The target was a DUF2188 domain-containing protein from an unclassified Dyella, possibly a single domain of it: MLIIDIPFAPDRGAHWTIAIGRERRRSFASRQDAIQFAADEAERIQRIENRSVVINIEGADGLWRPFRTSLESIT

The starting binder was a 126-residue nanobody: QVQLQESGGGLVQAGGSLRLSCAASGGTYSISGMAWFRQAPGKAREFAAGINVIDGKTDYEDSVKGRFTISRDNAKNTMYLQMNSLKPEDTAVYYCAARSFLRLRVLRTESDYDYWGKGTQVTVSS

A model of the two together, with the target as the first chain:
């Protein structure tokens, strides 16, 4: 299972940097763009590589909340 | 294993108002979107209003826009539907629906939602 963490506040360069696995890092000018990219990339990873991805997002309250990236398999 | 419980349905005269509530509980993953669907007698269940929990964006079926307002209280994990200026054609069973997979738009199709409530009846008399 791959985990992508998205913080609430930007880094010191006013960017949101996310890590995708151990080797890939991407930076975004907005938190919304980071979340959008993470959601799209997670969908691609699950579809192409058959790997589960969880996106953890830090809220304004400081709590990290996990989100799935595909519908729950049934049943 | 999210469970959804609707409340607030009832009988109201045309022109009146009702507020529906949907309380969510359980589940390992956070809810990323919620919606109200409704099913009028003899008709298919259809999207009425939805909210994206992440960015707060809302969307409405054209027939309710301007009259219905969806909102959410994150602290209580509860979604509301304020229904004003009700018409007899708003008579339906209203269902709360939720999803935990992450998308940054309001989704309008039944298959986009993982979890469903049992429904609450709204009846608008003329």
């Amino acid at each position: 299972m791959l985990i992508i963490d998205i913080p609430f506040a930007p880094d010191r360069g006013a960017h949101w940097t996310i890590a995708i696995g151990r080797e890939r890092r991407r930076s975004f000018a907005s938190r919304q763009d980071a979340i959008q990219f993470a959601a799209d990339e997670a969908e691609r990873i699950q579809r192409i590589e058959n790997r589960s991805v969880v996106i953890n997002i830090e809220g304004a309250d400081g709590l990290w909340r996990p989100f799935r990236t595909s519908l729950e398999s049934i049943t | 294993q999210v469970q959804l419980q609707e409340s607030g349905g009832g009988l109201v005269q045309a022109g009146g108002s009702l507020r529906l509530s949907c309380a969510a509980s359980g589940g390992t993953y956070s809810i990323s979107g919620m919606a109200w669907f409704r099913q009028a007698p003899g008709k298919a269940r259809e999207f009425a209003a939805g909210i994206n929990v992440i960015d707060g964006k809302t969307d409405y079926e054209d027939s309710v826009k301007g009259r219905f307002t969806i909102s959410r209280d994150n602290a209580k994990n509860t979604m509301y539907l304020q229904m004003n200026s009700l018409k007899p054609e708003d008579t339906a069973v209203y269902y709360c629906a939720a999803r935990s997979f992450l998308r940054l738009r309001v989704l309008r199709t039944e298959s986009d939602y993982d979890y469903w409530g049992k429904g609450t009846q709204v009846t608008v008399s003329s």

The site combined a target helix bearing Gln32, Ile35 and Ala39, strands bearing Ile55, Ile57, Pro66 and Phe67, and a loop beginning at Arg68. The nanobody's CDR1 loop lay along the strand leading into Arg68, CDR2 reached Phe67 and Gln32, and CDR3 spanned helix, strands and loop. Residues are numbered sequentially along each chain, not by an antibody scheme.

All structures and outcomes here are model predictions, and experiments might show otherwise. Each round modified the template, meaning the best design so far.

## Round 1: CDR3

Leucine went in place of Arg103, phenylalanine in place of Leu104 and tyrosine in place of Asp114. Swapped into the template, these were predicted to impair binding severely. No reliable pose emerged. Arg103 and Asp114 had formed salt bridges with the target's Glu43 and Arg68, which uncharged side chains cannot do, and Leu104 had rested on the target helix. Any of these changes could have mattered.

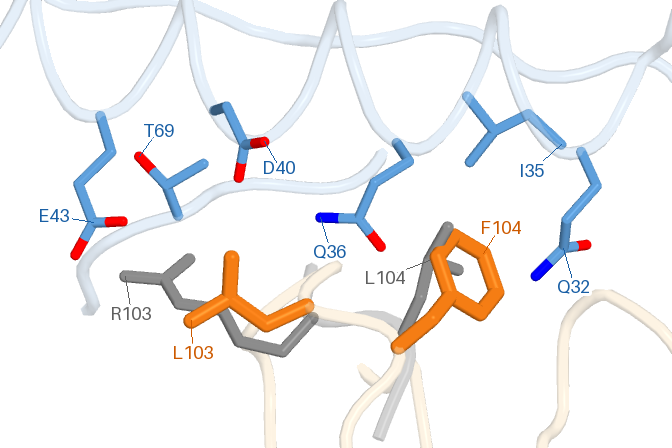
Phenylalanine in place of Leu104 and leucine in place of Arg103 near target Ile35, Gln36 and Glu43, with old side chains gray, new ones orange and target residues blue. Here and below, any dashes link polar atoms that lie close in one sampled model; the description keeps to bonds found in a majority of the models.

## Round 2: CDR1 and CDR2

With lysine in place of Tyr29, proline in place of Ser30 and leucine in place of Ile54, the variant was expected to bind more weakly. Its placement was uncertain. Tyr29 had covered the target's Val54 and Pro66 through Arg68, and Ser30 had made a backbone hydrogen bond with target Pro66. Proline lacks a backbone NH, and lysine may have been repelled by Arg68.

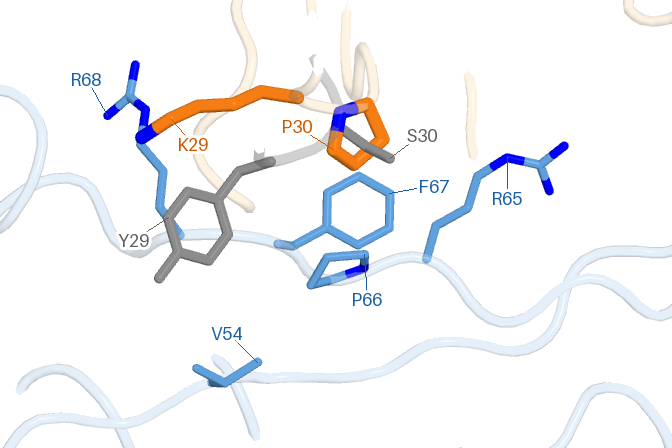
Lysine in place of Tyr29 and proline in place of Ser30, near target Pro66, Phe67 and Arg68.

## Round 3: CDR1 and CDR3

Leucines went in place of Tyr29 and Ser30, and tryptophan in place of Asp114. According to the structural model, binding decreased sharply. The charge that had paired with target Arg68 was gone, and position 30 was bulkier beside the target strand, but without a dependable pose the cause stayed open.

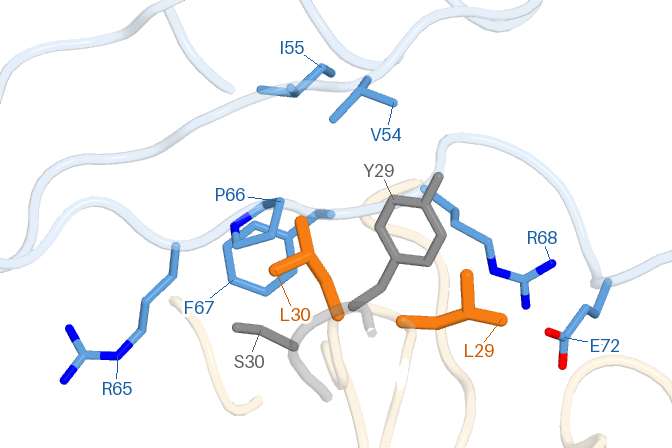
Leucines in place of Tyr29 and Ser30, overlaid on the earlier pose near target Pro66, Phe67 and Arg68.

## Round 4: All three loops

This round put glycine in place of Ser30, leucine in place of Asp55, threonine in place of Ser100 and lysine in place of Phe101. For predicted binding, the set was strongly beneficial, and it became the template.

Gly30 kept the backbone bond to target Pro66, while Leu55 packed against target Gln32 where aspartate had hydrogen-bonded. Lys101 retained contact with the target's Thr69 and Leu71. Thr100 and Asp114 no longer bonded to target Arg68, but Tyr29 now did, and the backbone of Ile54 gained a hydrogen bond to target Arg31. The loops seemed to have settled differently, though no single replacement could be credited.

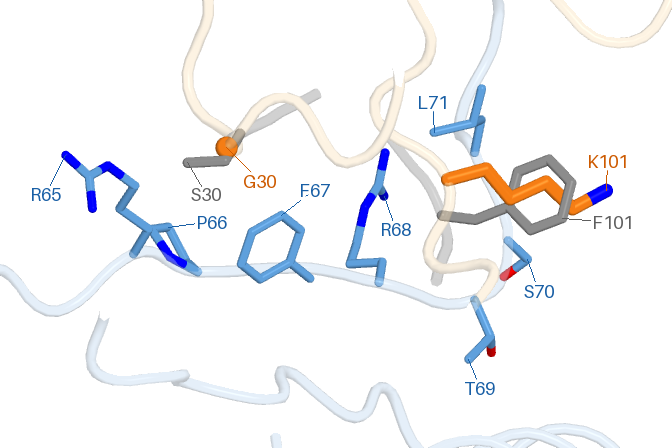
Lysine in place of Phe101 and glycine in place of Ser30, along target Pro66 to Leu71.

## Round 5: CDR1 and CDR3

Aspartate went in place of Thr28, glutamate in place of Tyr29, phenylalanine in place of Ser32 and tryptophan in place of Lys101. These changes greatly impaired modelled binding and left no trustworthy pose. Tyr29 and Ser32 had both touched target Phe67, so adding charge and bulk there may have spoiled a close, largely nonpolar fit.

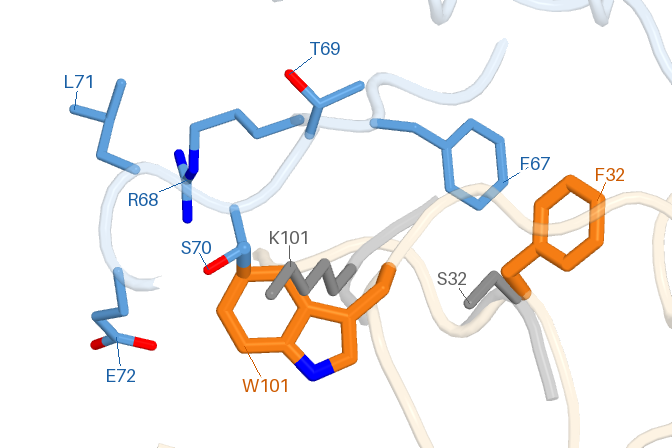
Tryptophan in place of Lys101 and phenylalanine in place of Ser32, near target Phe67, Thr69 and Leu71.

## Round 6: All three loops

A variant with leucine in place of Gly30, phenylalanine in place of Ile54, valine in place of Leu104 and glutamate in place of Asp114 was expected to bind far more weakly. It could not be placed with confidence. Gly30 and Ile54 had lain against the target's Pro66 and Phe67, where larger residues might crowd, and valine would reach less far toward target Ile35.

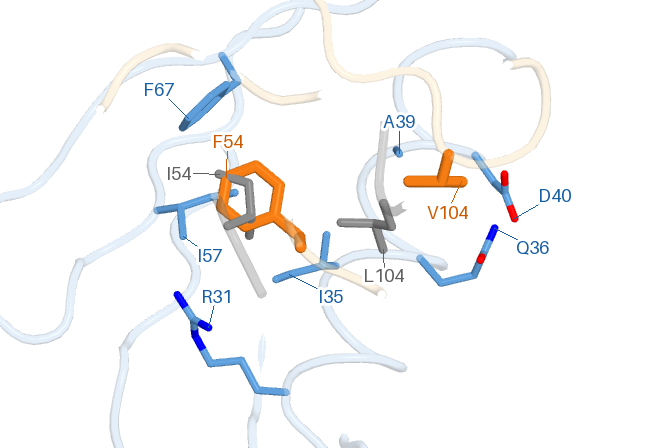
Phenylalanine in place of Ile54 and valine in place of Leu104, near target Arg31, Ile35 and Phe67.

## Round 7: CDR1 and CDR3

Isoleucines went in place of Thr28 and Leu102, and leucines in place of Tyr29 and Gly30. The model predicted a steep decrease in binding. Leu30 touched the target strand but lacked glycine's backbone bond to Pro66. Ile102 still reached the target's Ile55 and Phe67, but lost Ile35, Ile57 and the backbone bond to Arg68. Ile54 also released target Arg31. A new salt bridge from Lys101 to target Glu43 apparently could not compensate.

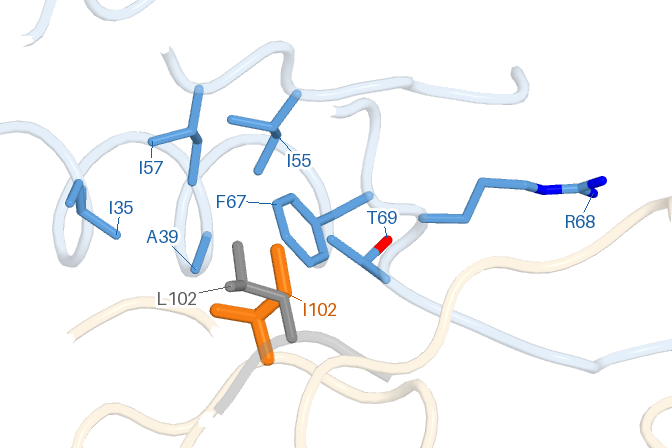
Isoleucine in place of Leu102, among target Ile35, Ala39, Ile55 and Phe67.

## Round 8: All three loops

Glycine in place of Ser32, with aspartates in place of Leu55 and Thr100, was highly detrimental to computed binding. Asp100 formed a salt bridge with target Arg68, but the binder's Lys101 came close to that same positive charge. Gly32 only grazed target Phe67, Asp55 left target Gln32, and the hydrogen bonds from Tyr29 and Ile54 disappeared. An attractive new charge pair did not guarantee a better interface.

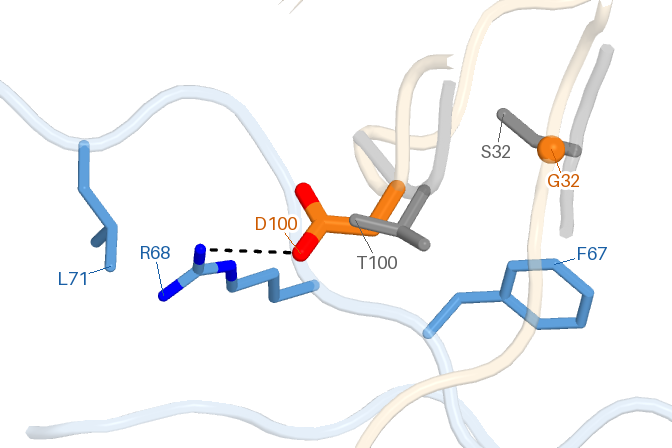
Aspartate in place of Thr100 and glycine in place of Ser32, near target Phe67 and Arg68.

## Round 9: CDR3

Threonine in place of Lys101 and valine in place of Leu102 were predicted to impair binding. Thr101 lay along the target loop. Val102, like isoleucine before it, lost the target's Ile35 and Ile57 and the backbone bond to Arg68. Thr100 picked up such a bond, while Tyr29 lost its hydrogen bond. Branching next to the backbone may suit position 102 less well than leucine's shape.

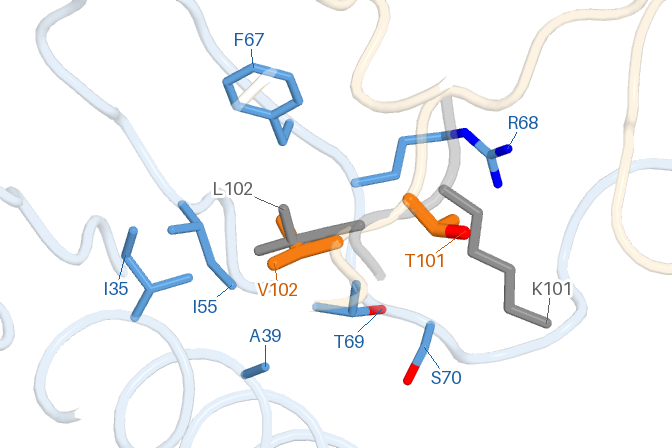
Valine in place of Leu102 and threonine in place of Lys101, near target Ile35, Phe67 and Arg68.

## Round 10: CDR2 and CDR3

With isoleucine in place of Leu55, serine in place of Leu102 and phenylalanine in place of Leu104, much weaker binding was expected. The nanobody adopted a different pose. Its Ile55 moved to target Phe67, Ser102 kept only that same ring, and Phe104 spread over the target's Ala39, Ile55 and Phe67. Serine was probably too small and polar to hold the hydrophobic patch, which phenylalanine partly took over.

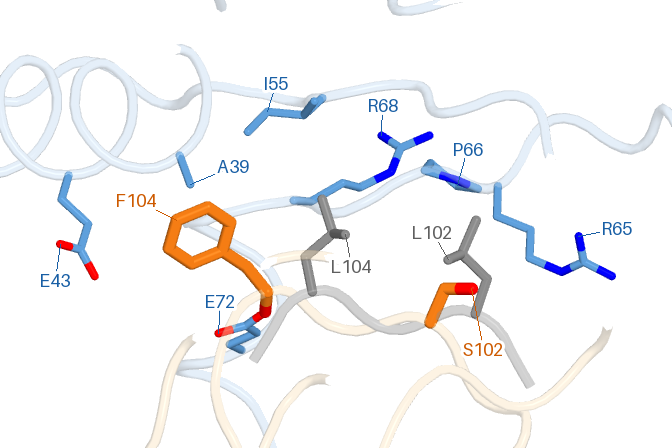
Phenylalanine in place of Leu104 and serine in place of Leu102, with the old binder overlaid on the new pose near target Ala39, Glu43 and Ile55.

## Round 11: CDR2 and CDR3

Glycine went in place of Leu55 and glutamine in place of Lys101. In the model, binding fell substantially. Lacking a side chain, Gly55 scarcely met target Gln32, and Gln101 kept target Thr69 but not Leu71. The hydrogen bonds from Tyr29 to target Arg68 and from Ile54 to target Arg31 vanished too, suggesting effects beyond the replaced residues.

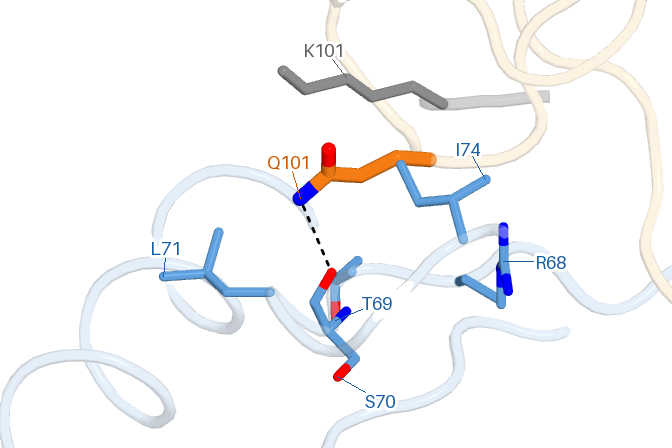
Glutamine in place of Lys101, near target Thr69, Ser70 and Leu71.

## Round 12: All three loops

Valine in place of Tyr29, histidine in place of Leu55 and phenylalanine in place of Thr100 were very detrimental to predicted binding. Val29 reached only target Pro66, and His55 made no lasting contact. Phe100 found the target's Leu71 and Ile74, but Leu102 and Ile54 lost their backbone hydrogen bonds. The extra hydrophobic contact may have come at the expense of loop alignment.

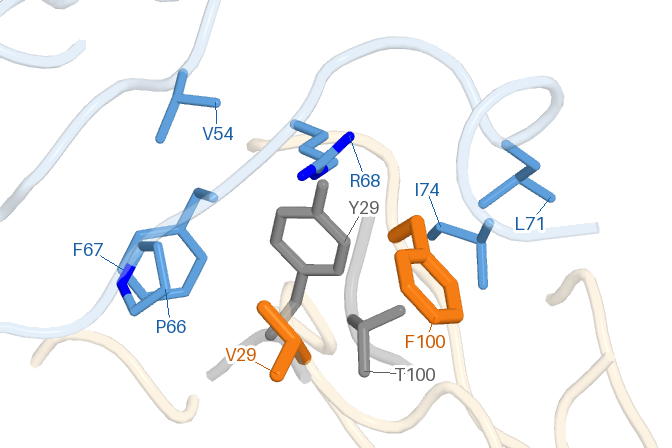
Valine in place of Tyr29 and phenylalanine in place of Thr100, near target Pro66, Leu71 and Ile74.

## Round 13: CDR1

Leucines in place of Tyr29 and Gly33 were predicted to boost binding, and this variant became the template. Leu29 stayed against the target's Pro66 and Arg68, giving up tyrosine's hydrogen bond and its contact with Phe67. Leu33 made no steady target contact, while Leu102 regained target Ala39.

These contacts did not readily explain the gain, though Leu33 might have shaped the loops from within. Leu29 had also appeared in rounds 3 and 7, both times beside Leu30, a reminder that a losing combination does not condemn each member.

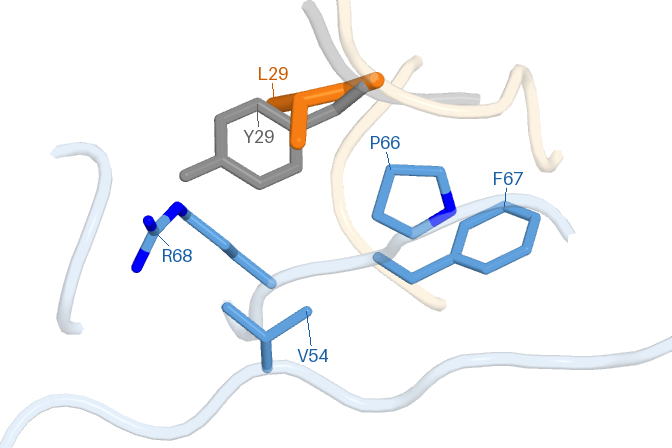
Leucine in place of Tyr29, near target Pro66, Phe67 and Arg68.

## Round 14: All three loops

Tyrosine went in place of Leu29, aspartate in place of Leu55 and leucine in place of Lys101. The variant was expected to bind more weakly than the template. Tyr29 recovered target Phe67, Leu101 covered more of the target loop, and Arg103 paired with target Glu43. However, Asp55 only brushed target Gln32 and Leu104 left target Ile35, so a looser hold on these helix residues may have outweighed the additions.

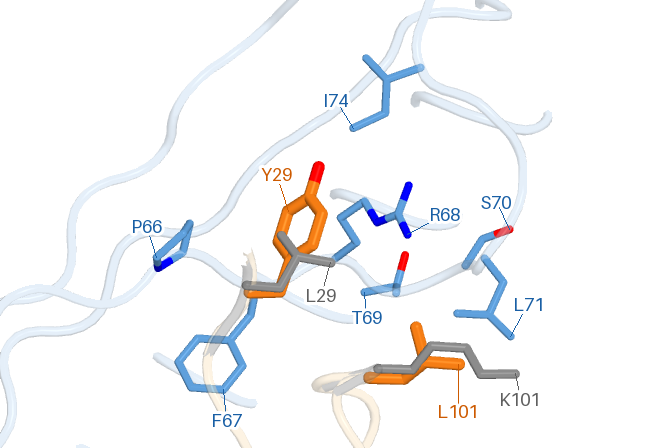
Leucine in place of Lys101 and tyrosine in place of Leu29, along target Pro66 to Leu71.

## Round 15: CDR1 and CDR3

With histidine in place of Leu29, valine in place of Thr100 and tyrosine in place of Leu102, modelled binding decreased sharply. No convincing pose was found. Leu102 had nestled among the target's Ile35, Ala39 and Phe67, where tyrosine's larger ring and hydroxyl might not fit, although the other replacements could have contributed.

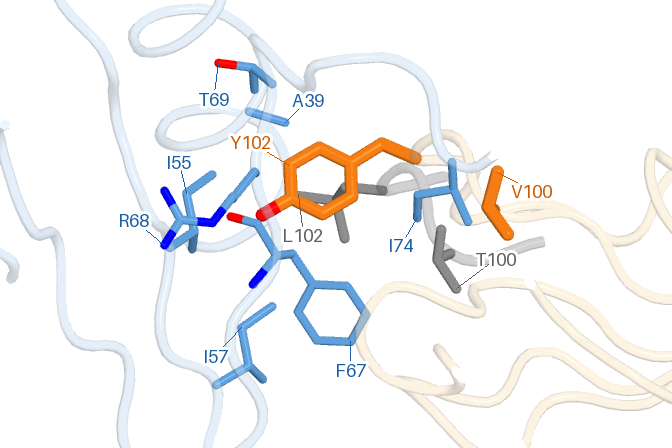
Tyrosine in place of Leu102 and valine in place of Thr100, near target Ala39, Phe67 and Arg68.

## Round 16: All three loops

Tyrosine went in place of Leu29, serine in place of Gly30, aspartate in place of Leu55 and serine in place of Arg103. For computed binding, this was strongly detrimental. The first three restored starting residues, and CDR1 broadened its contact with the target strands while Thr100 and Asp114 bonded to target Arg68. Yet Asp55 and Ser103 had no stable partner, and Ile54 lost target Arg31. Again, anchoring to the helix appeared to matter more than extra bonds to Arg68.

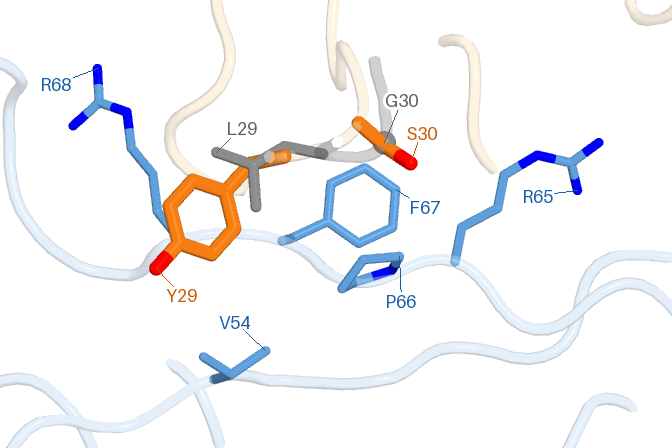
Tyrosine in place of Leu29 and serine in place of Gly30, near target Val54, Pro66 and Phe67.

## Round 17: CDR2

Threonine in place of Val53 and arginine in place of Lys57 were predicted to leave binding essentially unaltered, so the template stayed. Position 53 made no steady target contact either way. Arg57 hydrogen-bonded to target Gln32, which lysine had only skimmed, but an exposed hydrogen bond competes with water and may add little.

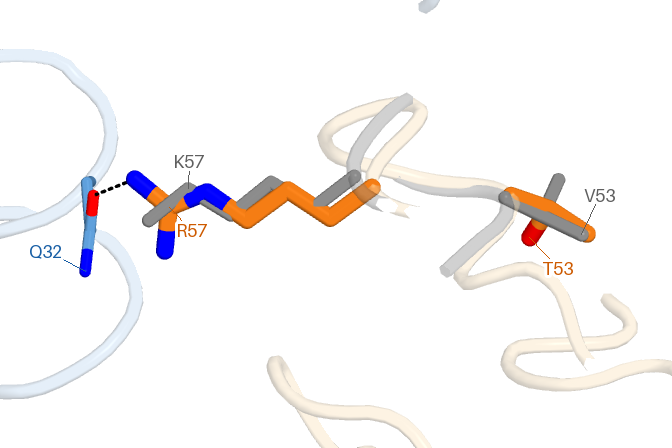
Arginine in place of Lys57 and threonine in place of Val53, with target Gln32.

## Round 18: CDR2 and CDR3

With arginine in place of Lys57 and glycine in place of Asp112, the variant was expected to bind far more weakly. Here Arg57 hardly reached target Gln32. Position 112 had no regular target contact before or after, yet Leu29 slid from target Pro66 to Arg65, and Gly30 lost its backbone bond. That slip may account for the loss, though its cause was unclear.

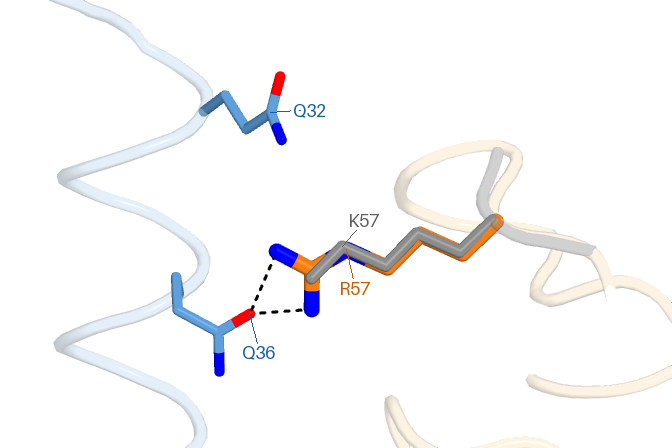
Arginine in place of Lys57, with the old binder overlaid on the new pose near target Gln32 and Gln36.

## Round 19: CDR2 and CDR3

This round combined threonine in place of Val53, arginine in place of Lys57 and glycine in place of Asp112. According to the structural model, binding increased, and all three were kept. Arg57 bonded to target Gln32, and CDR3 shifted its contacts from the target's Gln36 and Ala39 toward the loop. Arg99 gained a salt bridge with target Glu72, Lys101 met Arg68 and Leu102 met Thr69.

Neither Thr53 nor Gly112 steadily touched the target, yet omitting Gly112 had erased the gain and omitting Thr53 had reversed it. They presumably acted together through loop shape, which the contacts alone could not establish.

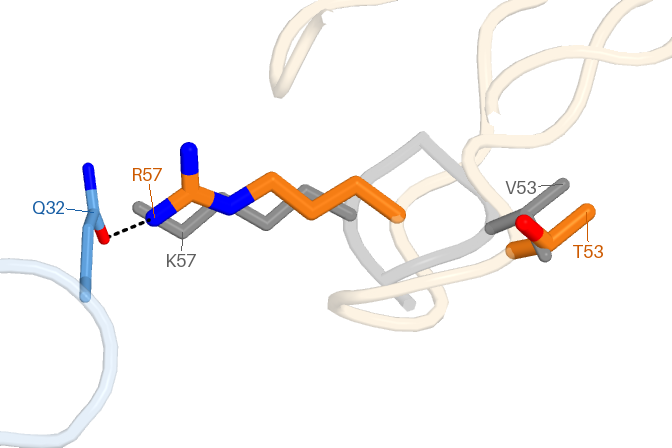
Arginine in place of Lys57 and threonine in place of Val53, shown with target Gln32.

## The resulting design

The round 19 variant was the best overall, with a confidently modelled interface and much stronger predicted binding than the start: QVQLQESGGGLVQAGGSLRLSCAASGGTLGISLMAWFRQAPGKAREFAAGINTILGRTDYEDSVKGRFTISRDNAKNTMYLQMNSLKPEDTAVYYCAARTKLRLRVLRTESGYDYWGKGTQVTVSS

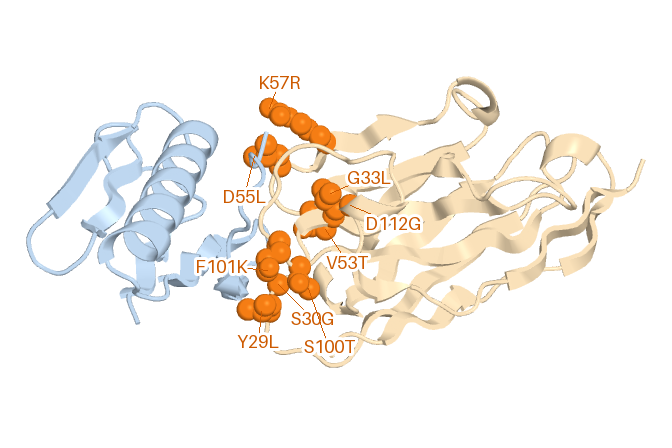
The whole final complex, with the target pale blue, the binder pale orange and side chains that differ from the start as orange spheres.

## What this target wants

The predictions favored backbone pairing at two points, binder Gly30 with target Pro66 and binder Leu102 with target Arg68. Around these, they favored modest side chains: Leu29 against the target's Pro66 and Arg68, Ser32 and Ile54 against Phe67, and leucines at 102 and 104 against Ile35 and Ile74. Every variant that replaced Leu102 fared worse, although each carried other changes.

At the target helix, the preferred arrangement had the binder's Leu55 packing on Gln32, its Arg57 hydrogen-bonding to that residue, and its Ile54 backbone bonding to Arg31. Along the target loop, long basic side chains were favored, with binder Arg99 at Ser70 and Glu72, Lys101 at Arg68 and Ser70, and Arg103 and Arg105 along Ser73 to Thr75. Leu33, Thr53 and Gly112 belonged to favored combinations without steadily touching the target.

The predictions argued against bulk or proline at binder position 30, against abandoning leucine at 55 or 102, and against pursuing salt bridges to target Arg68 or Glu43 at the cost of packing and backbone bonds. Because replacements were always tested in groups, these preferences applied most securely in combination.